# Interface mutations in a nanobody against a Saccharopolyspora FCD domain-containing protein

Target, the FCD domain-containing protein (possibly one domain of it): MTADDVLRSLRTQLRSTIPALIVRPDSIEVQALLVELTRATDHAAGLLTDSAPEALAALRRALDHAAAERPEECASELVAAHYHVSELLPD

Starting nanobody (VHH): EVQLVESGGGVVQPGGSLRLSCAASGFPVSMAPPYWYRQAAGIERELIASITRSGSTAYVDSVKGRFTISRDNSENTMYLQMNSLRAEDTGLYYCAANVKYGGAILLYWGQGTLVTVSS

Predicted starting complex, target first:
Amino acid sequence: MTADDVLRSLRTQLRSTIPALIVRPDSIEVQALLVELTRATDHAAGLLTDSAPEALAALRRALDHAAAERPEECASELVAAHYHVSELLPD
Amino acid sequence: EVQLVESGGGVVQPGGSLRLSCAASGFPVSMAPPYWYRQAAGIERELIASITRSGSTAYVDSVKGRFTISRDNSENTMYLQMNSLRAEDTGLYYCAANVKYGGAILLYWGQGTLVTVSS
């Protein structure tokens, strides 16, 4: 799996997760999206350390906020992660 | 070492009940509440029930009113009470938790416990 494939997958997940988290933060659908994002972040951590360190940091801060049940802070960090991932992709 | 161990699966008739357990070690369920997934053959895992640190619960529509998630913090164990079981509830049931380790939130899974509802 290439670095671009990983980044595109994360961007897709972020595009799904951010609006759902803003609109219905307490839903089981958002919980499922955050669990999947946790899995994807962990799986990609080595690659992201080299290719997208700011995205990894934002993802980790977002997941810390999610675990602390702080959805607005989580959403803010996911938006930052989305920005960093999108900057590395040609569109 | 973080571990999650599911138990309580078995074979039941439609309309029957089972109680699943998820015994956690290496972290407190009060701070990192586990949640329940299930996986039917040939299908991706589905999150079916969750509980927050404050005790609020959420369920997918297909199990609402039939399944109840709970936890016992003194036993460091989470439960899933499954009532009015149906053939479509057949599958492997996993518990999972997001646990902070070394500055990152990591996802841990149990091995799963099999639930078979005979048709």
């Amino acid at each position: 799996m290439t670095a671009d494939d990983v980044l595109r997958s994360l961007r897709t997940q972020l595009r799904s997760t951010i609006p759902a988290l803003i609109v219905r933060p307490d839903s089981i659908e958002v919980q499922a999206l955050l669990v999947e994002l946790t899995r994807a972040t962990d799986h990609a951590a080595g690659l992201l350390t080299d290719s997208a360190p700011e995205a990894l940091a934002a993802l980790r801060r977002a997941l810390d906020h999610a675990a602390a049940e702080r959805p607005e802070e989580c959403a803010s960090e996911l938006v930052a992660a989305h920005y960093h991932v999108s900057e590395l992709l040609p569109d | 070492e973080v571990q999650l161990v599911e138990s309580g699966g078995g074979v039941v008739q439609p309309g029957g009940s089972l109680r699943l357990s998820c015994a956690a070690s290496g972290f407190p369920v009060s701070m990192a509440p586990p949640y329940w997934y299930r996986q039917a053959a040939g299908i991706e895992r589905e999150l079916i029930a969750s509980i927050t640190r404050s005790g609020s619960t959420a369920y997918v529509d297909s199990v609402k009113g039939r399944f109840t998630i709970s936890r016992d913090n003194s036993e460091n164990t989470m439960y899933l009470q499954m009532n009015s079981l149906r053939a479509e509830d057949t599958g492997l049931y996993y518990c999972a938790a997001n646990v902070k380790y070394g500055g990152a939130i990591l996802l841990y899974w149990g091995q799963g416990t099999l639930v078979t509802v005979s048709s």

The site comprised two helical stretches of the target, I28 to D42 and R60 to A68, with loop residues D26, S27 and E69. Nanobody L47 and V60 (framework) and A58 (CDR2) gathered around target I28, while Y35 (CDR1) rested on target V35. CDR2 also met target E69, and CDR3 spanned both helices. Numbering is sequential along each chain, not by an antibody scheme.

All structures and binding outcomes were computer predictions based on a modelled interface, and none was measured. Each variant was built from and compared with the incumbent, the best design up to that point.

## S50→Y + R53→W

This CDR2 pair was predicted to diminish binding greatly. Originally, S50 grazed target I28 and Q31, while R53 lay against target E69 and hydrogen-bonded to it through its backbone. The variant had no reliable pose. The two aromatic rings may have crowded the interface, but their effects could not be separated.

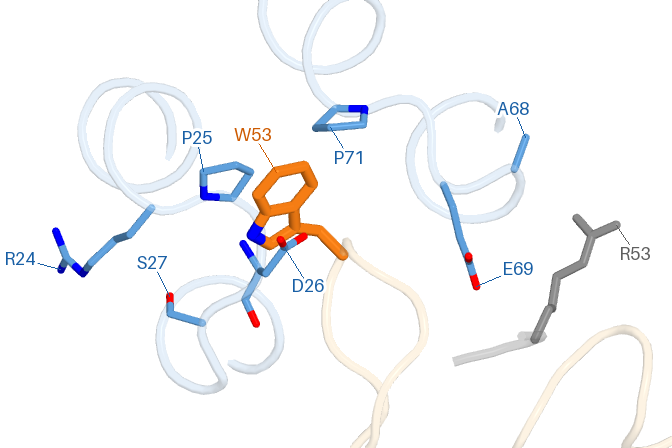
R53→W overlaid on the earlier pose near target D26, A68 and E69, with the old side chain gray, the new one orange and target residues blue. Here and below, any dashes link polar atoms that lie close in one sampled model; only those that persist from model to model count as bonds in the text.

## S50→G

S50→G ranked far lower than the start. Glycine removed the small side chain beside target I28 and Q31, and the complex could not be modelled with confidence. Such light contacts hardly explain the loss, although added backbone flexibility may have contributed.

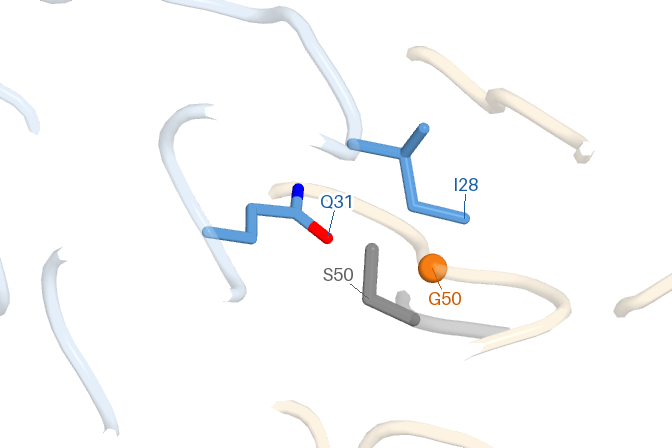
S50→G beside target I28 and Q31.

## K100→Y + L107→I

Predicted binding fell sharply with these two CDR3 mutations. K100 had formed a salt bridge with target D64, and L107 had leaned on target V35 and R39. No dependable pose emerged. Tyrosine cannot supply lysine's charge, but this variant alone could not assign the loss to either mutation.

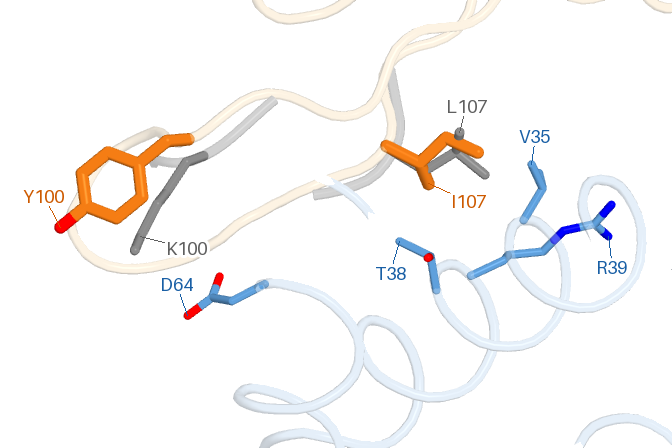
K100→Y + L107→I overlaid on the earlier pose, with target V35, T38, R39 and D64.

## L107→I

Alone, L107→I was predicted to boost binding greatly, and the variant became the incumbent. Isoleucine kept the contacts with target V35 and R39 and added T38, suggesting that branching nearer the backbone fitted this helix better. Nanobody S50 gained a hydrogen bond to target Q31, and R53 one to the backbone of target A68, while A104 eased away from target R60. The result implicated K100→Y in the preceding loss.

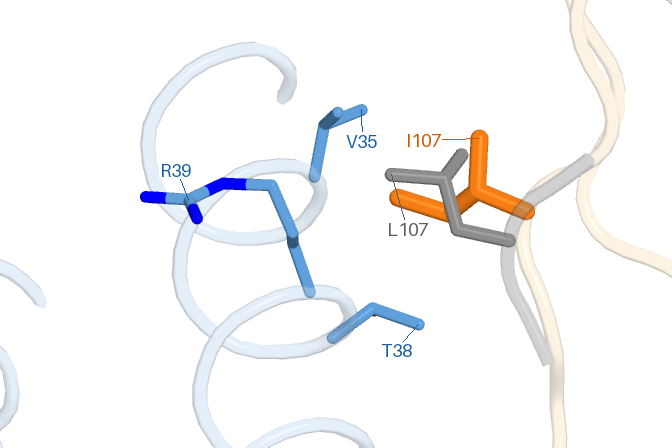
L107→I with target V35, T38 and R39.

## K100→R + A104→R

The double arginine variant ranked lower than the new incumbent. R100 preserved the salt bridge to target D64. R104 formed another with target D42, but also pressed against target R60, which alanine had only brushed. Repulsion between the positive charges may have outweighed the new bridge, though neither mutation was isolated.

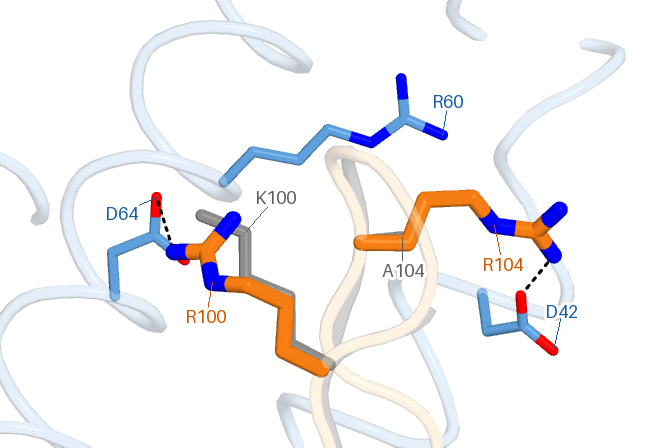
K100→R + A104→R with target D42, R60 and D64.

## I105→Q

I105→Q in CDR3 ranked far lower. Isoleucine had contacted target T38 and L63; glutamine kept L63, lost T38 and hydrogen-bonded to target D64. Nanobody R53 also lost its hold on target A68. In this background, the new polar bond apparently did not repay the lost contacts.

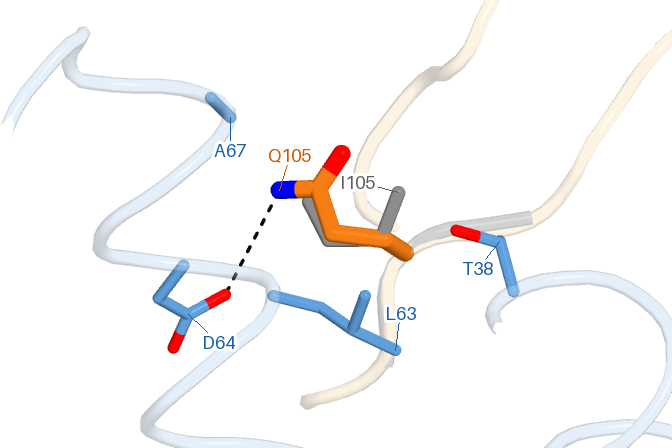
I105→Q among target T38, L63, D64 and A67.

## K100→V

Valine at position 100 was predicted to diminish binding severely. Short and uncharged, it could not replace lysine's salt bridge to target D64, and the nanobody had no convincing placement. Together with the earlier tyrosine, this suggested a need for positive charge here.

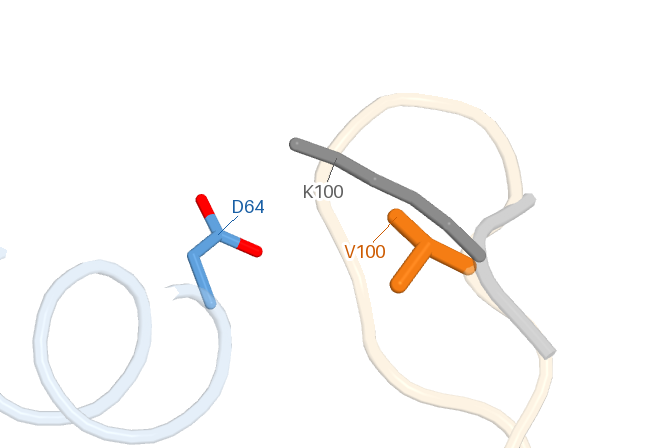
K100→V overlaid on the earlier pose, opposite target D64.

## A104→S

A104→S fell far below the incumbent. Serine made a hydrogen bond to target R60, where alanine had made only marginal contact. The contacts did not explain the drop, and an extra hydrogen bond was evidently no guarantee of improvement.

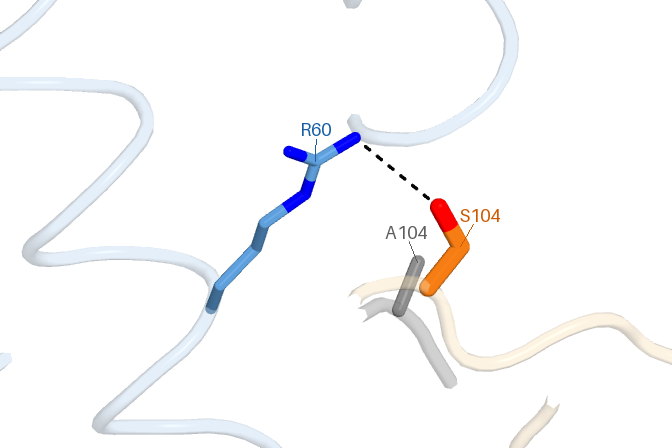
A104→S next to target R60.

## Y35→F + T52→R

This pair left the ranking essentially unchanged and was not carried forward. F35 covered target V35 as tyrosine had, suggesting that the hydroxyl was dispensable. T52 had only skimmed target E69, whereas R52 formed salt bridges with both target D26 and E69. Either both mutations were near neutral or their effects cancelled.

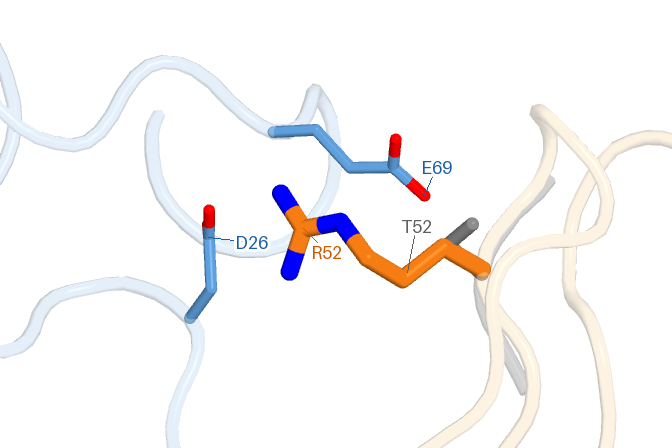
T52→R with target D26 and E69.

## Y35→T

Y35→T brought a large fall in predicted binding. It removed the ring that lay on target V35, and no trustworthy pose remained. Threonine was probably too short to cover that hydrophobic side chain as tyrosine and phenylalanine had.

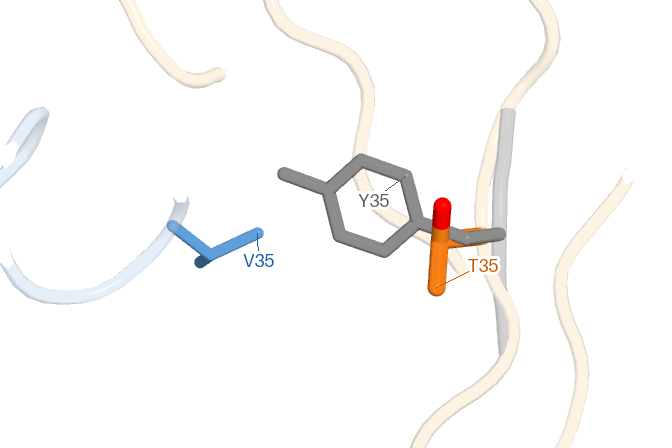
Y35→T overlaid on the earlier pose at target V35.

## I107→W

With I107→W, the design ranked far lower. Isoleucine had nestled among target V35, T38 and R39, whereas the variant's pose was uncertain. A site that distinguished leucine from isoleucine plausibly had no room for an indole ring.

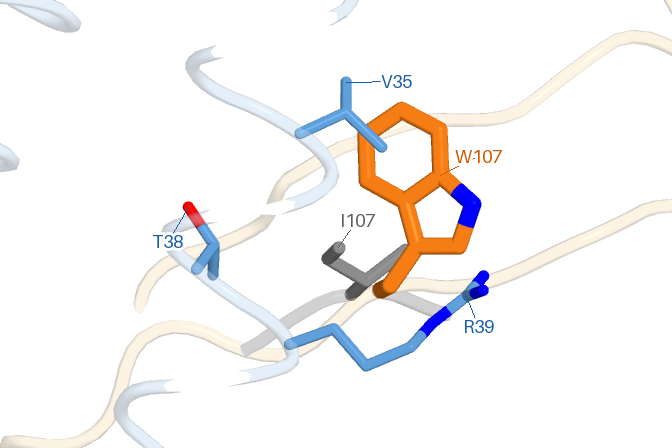
I107→W with target V35, T38 and R39.

## A104→L

A104→L was predicted to diminish binding substantially. Leucine, like alanine, scarcely reached target R60, so the added bulk bought no packing. CDR2 contacts shifted, gaining target A67 and hydrogen bonds to E69 while losing bonds to target Q31 and A68. This exchange offered no clear explanation for the loss.

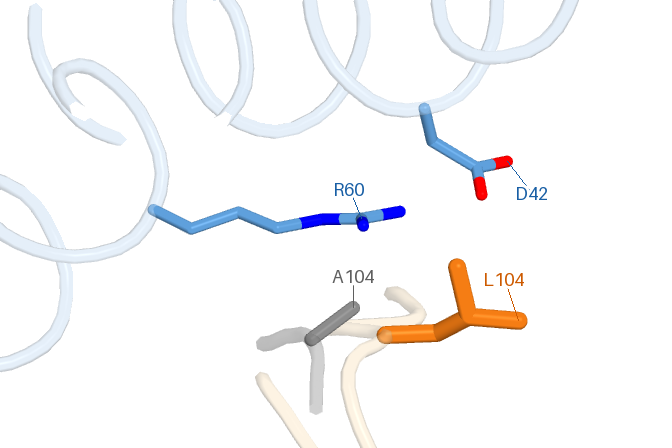
A104→L near target D42 and R60.

## A58→N + K100→Y

Together, A58→N + K100→Y ranked far lower. Asparagine placed a larger, polar group where alanine had met target I28, and tyrosine removed the charge paired with target D64. Either could have accounted for the absence of a reliable pose.

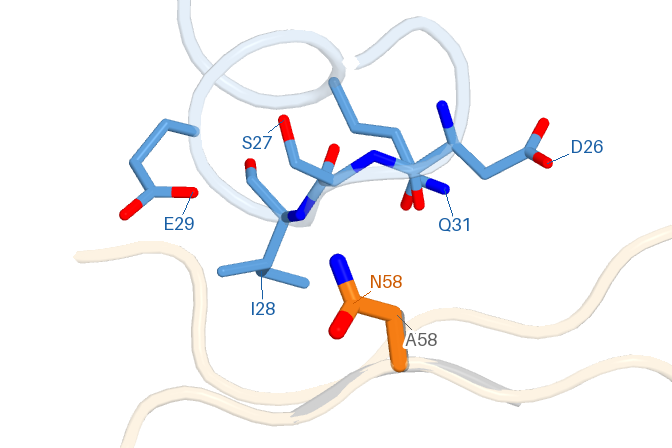
A58→N overlaid on the earlier pose near target D26, I28 and Q31.

## A58→S

Predicted binding dropped steeply with A58→S, and the complex could not be placed with confidence. Serine adds only a hydroxyl, so the contact with hydrophobic target I28 appeared to tolerate little extra polarity or size.

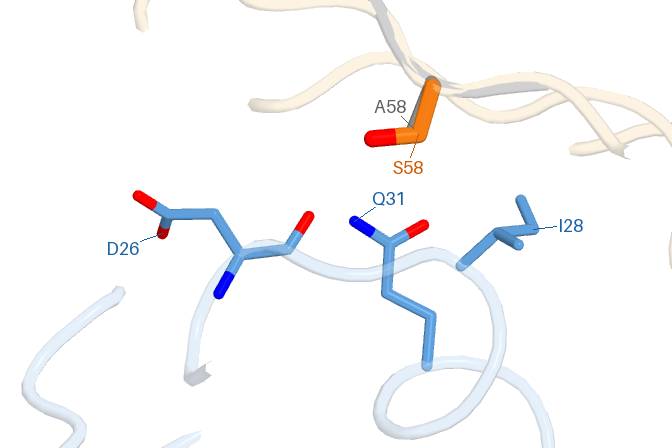
A58→S overlaid on the earlier pose near target D26, I28 and Q31.

## Y35→E

Y35→E ranked far below the incumbent and yielded no credible pose. A carboxylate is a poor partner for nonpolar target V35, which supported the inference that this position needed an aromatic ring.

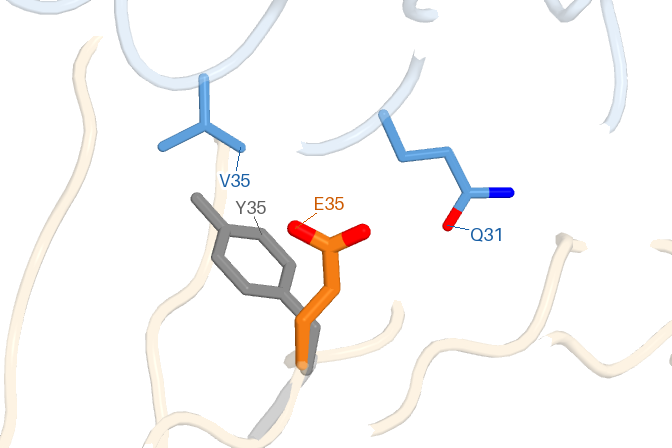
Y35→E overlaid on the earlier pose beside target Q31 and V35.

## R53→T

R53→T was predicted to diminish binding strongly. Arginine had lain along target A68 and E69, hydrogen-bonding to both. Threonine made only a hydrogen bond to E69, and nanobody S50 lost its bond to target Q31. Arginine's reach to the target backbone probably helped seat CDR2.

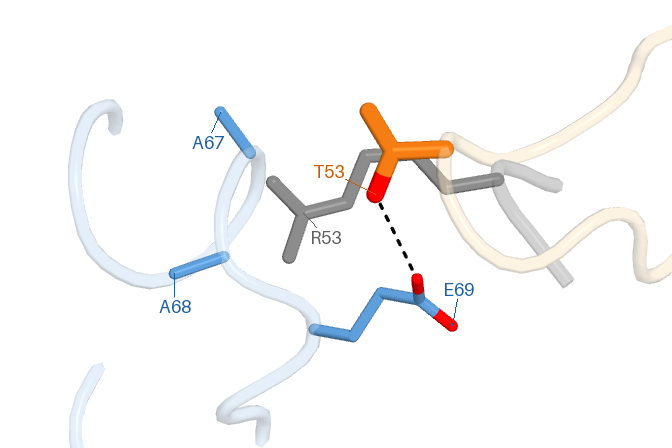
R53→T with target A67, A68 and E69.

## S56→R

S56→R ranked higher and joined L107→I in the incumbent. Serine had made no lasting contact, whereas arginine formed salt bridges with target D26 and E69. Nanobody T52 gained a hydrogen bond to target E69, R53 moved from target A68 to A67, and S50 lost its bond to target Q31. Charge pairing probably drove the gain. Since R52 had bridged the same acids without net benefit in a double variant, the arginine's position may also have mattered.

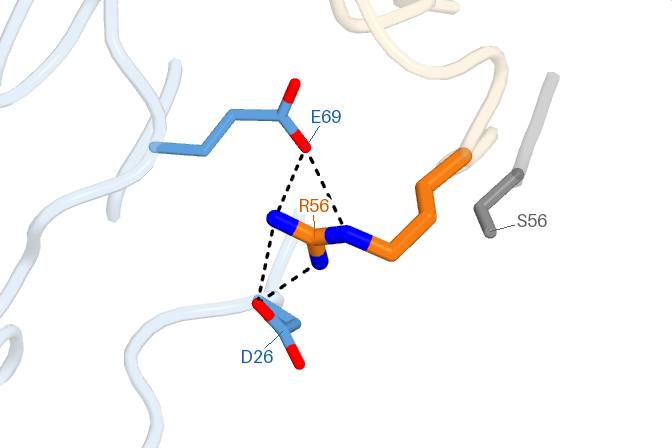
S56→R with target D26 and E69.

## P34→M + I105→Q

This combination was predicted to boost binding, and both mutations were carried forward. Q105 again gave up target T38, kept L63 and hydrogen-bonded to D64. Position 34 in CDR1 had no steady contact with the target before or after. Elsewhere, nanobody P33, S50 and W109 settled against target A67, Q31 and R39, respectively, while nanobody Y37 left target V35.

Replacing proline may have let CDR1 adjust in a way that accommodated glutamine. However, P34→M was never tested alone, and R56 had been absent when I105→Q ranked far lower, so the cause of the reversal remained open.

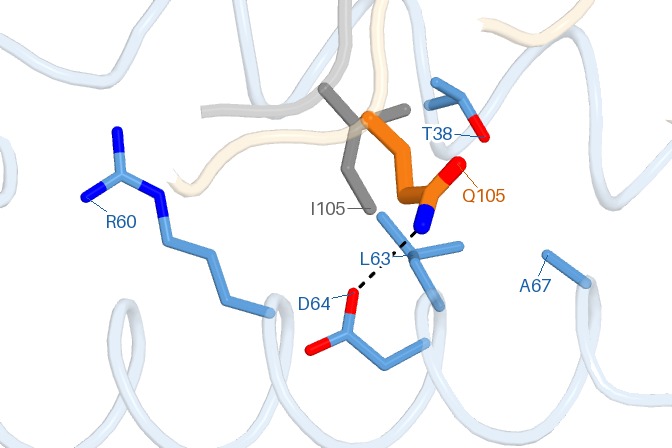
I105→Q among target T38, R60, L63, D64 and A67.

## S50→F + I107→T

S50→F + I107→T ranked far lower. F50 added target I28 to serine's contact with Q31, but nanobody A58 lost its own contact with I28. T107 only grazed target V35 and T38, and both it and nanobody W109 lost target R39. Crowding at position 50 and reduced hydrophobic packing at 107 were both plausible causes.

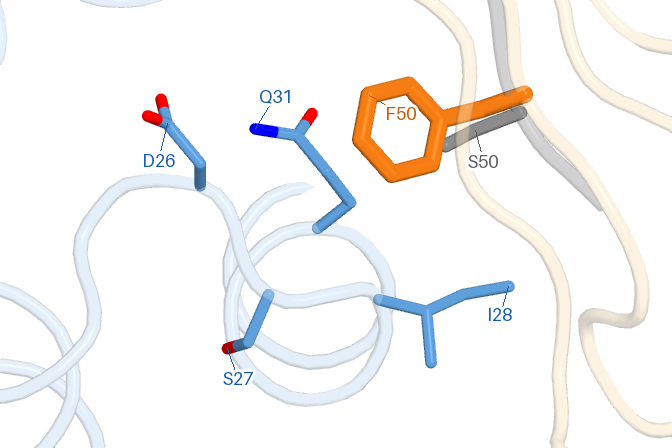
S50→F near target D26, S27, I28 and Q31.

## Final design and target preferences

The best design carried P34→M + S56→R + I105→Q + L107→I. It ranked far higher than the start, with a confidently predicted interface.

Final nanobody: EVQLVESGGGVVQPGGSLRLSCAASGFPVSMAPMYWYRQAAGIERELIASITRSGRTAYVDSVKGRFTISRDNSENTMYLQMNSLRAEDTGLYYCAANVKYGGAQLIYWGQGTLVTVSS

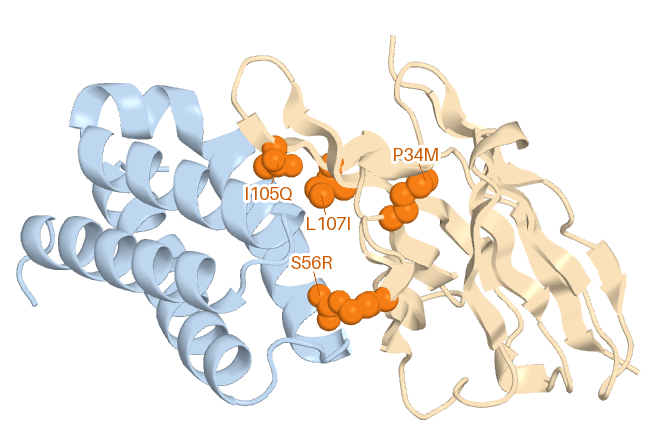
The final complex, with the target pale blue, the nanobody pale orange and side chains that differ from the start as orange spheres.

Along the first target helix, the predictions favored closely fitted hydrophobic side chains: isoleucine at nanobody position 107 against target V35, T38 and R39, an aromatic ring at 35 over target V35, and alanine at 58, joining L47 and V60 around target I28. At the acidic sites, they favored long, positive side chains, with K100 facing target D64, R56 bridging target D26 and E69, and R53 reaching the nearby target backbone. Glutamine at 105 was favored only alongside M34 and R56.

The predictions argued against removing the ring at 35 or the charge at 100, shortening R53, adding polarity at 58, and placing a bulky or polar residue at 107. Nanobody S50 and A104 were best left alone, since every variant that altered either ranked lower, even when it gained a hydrogen bond or salt bridge.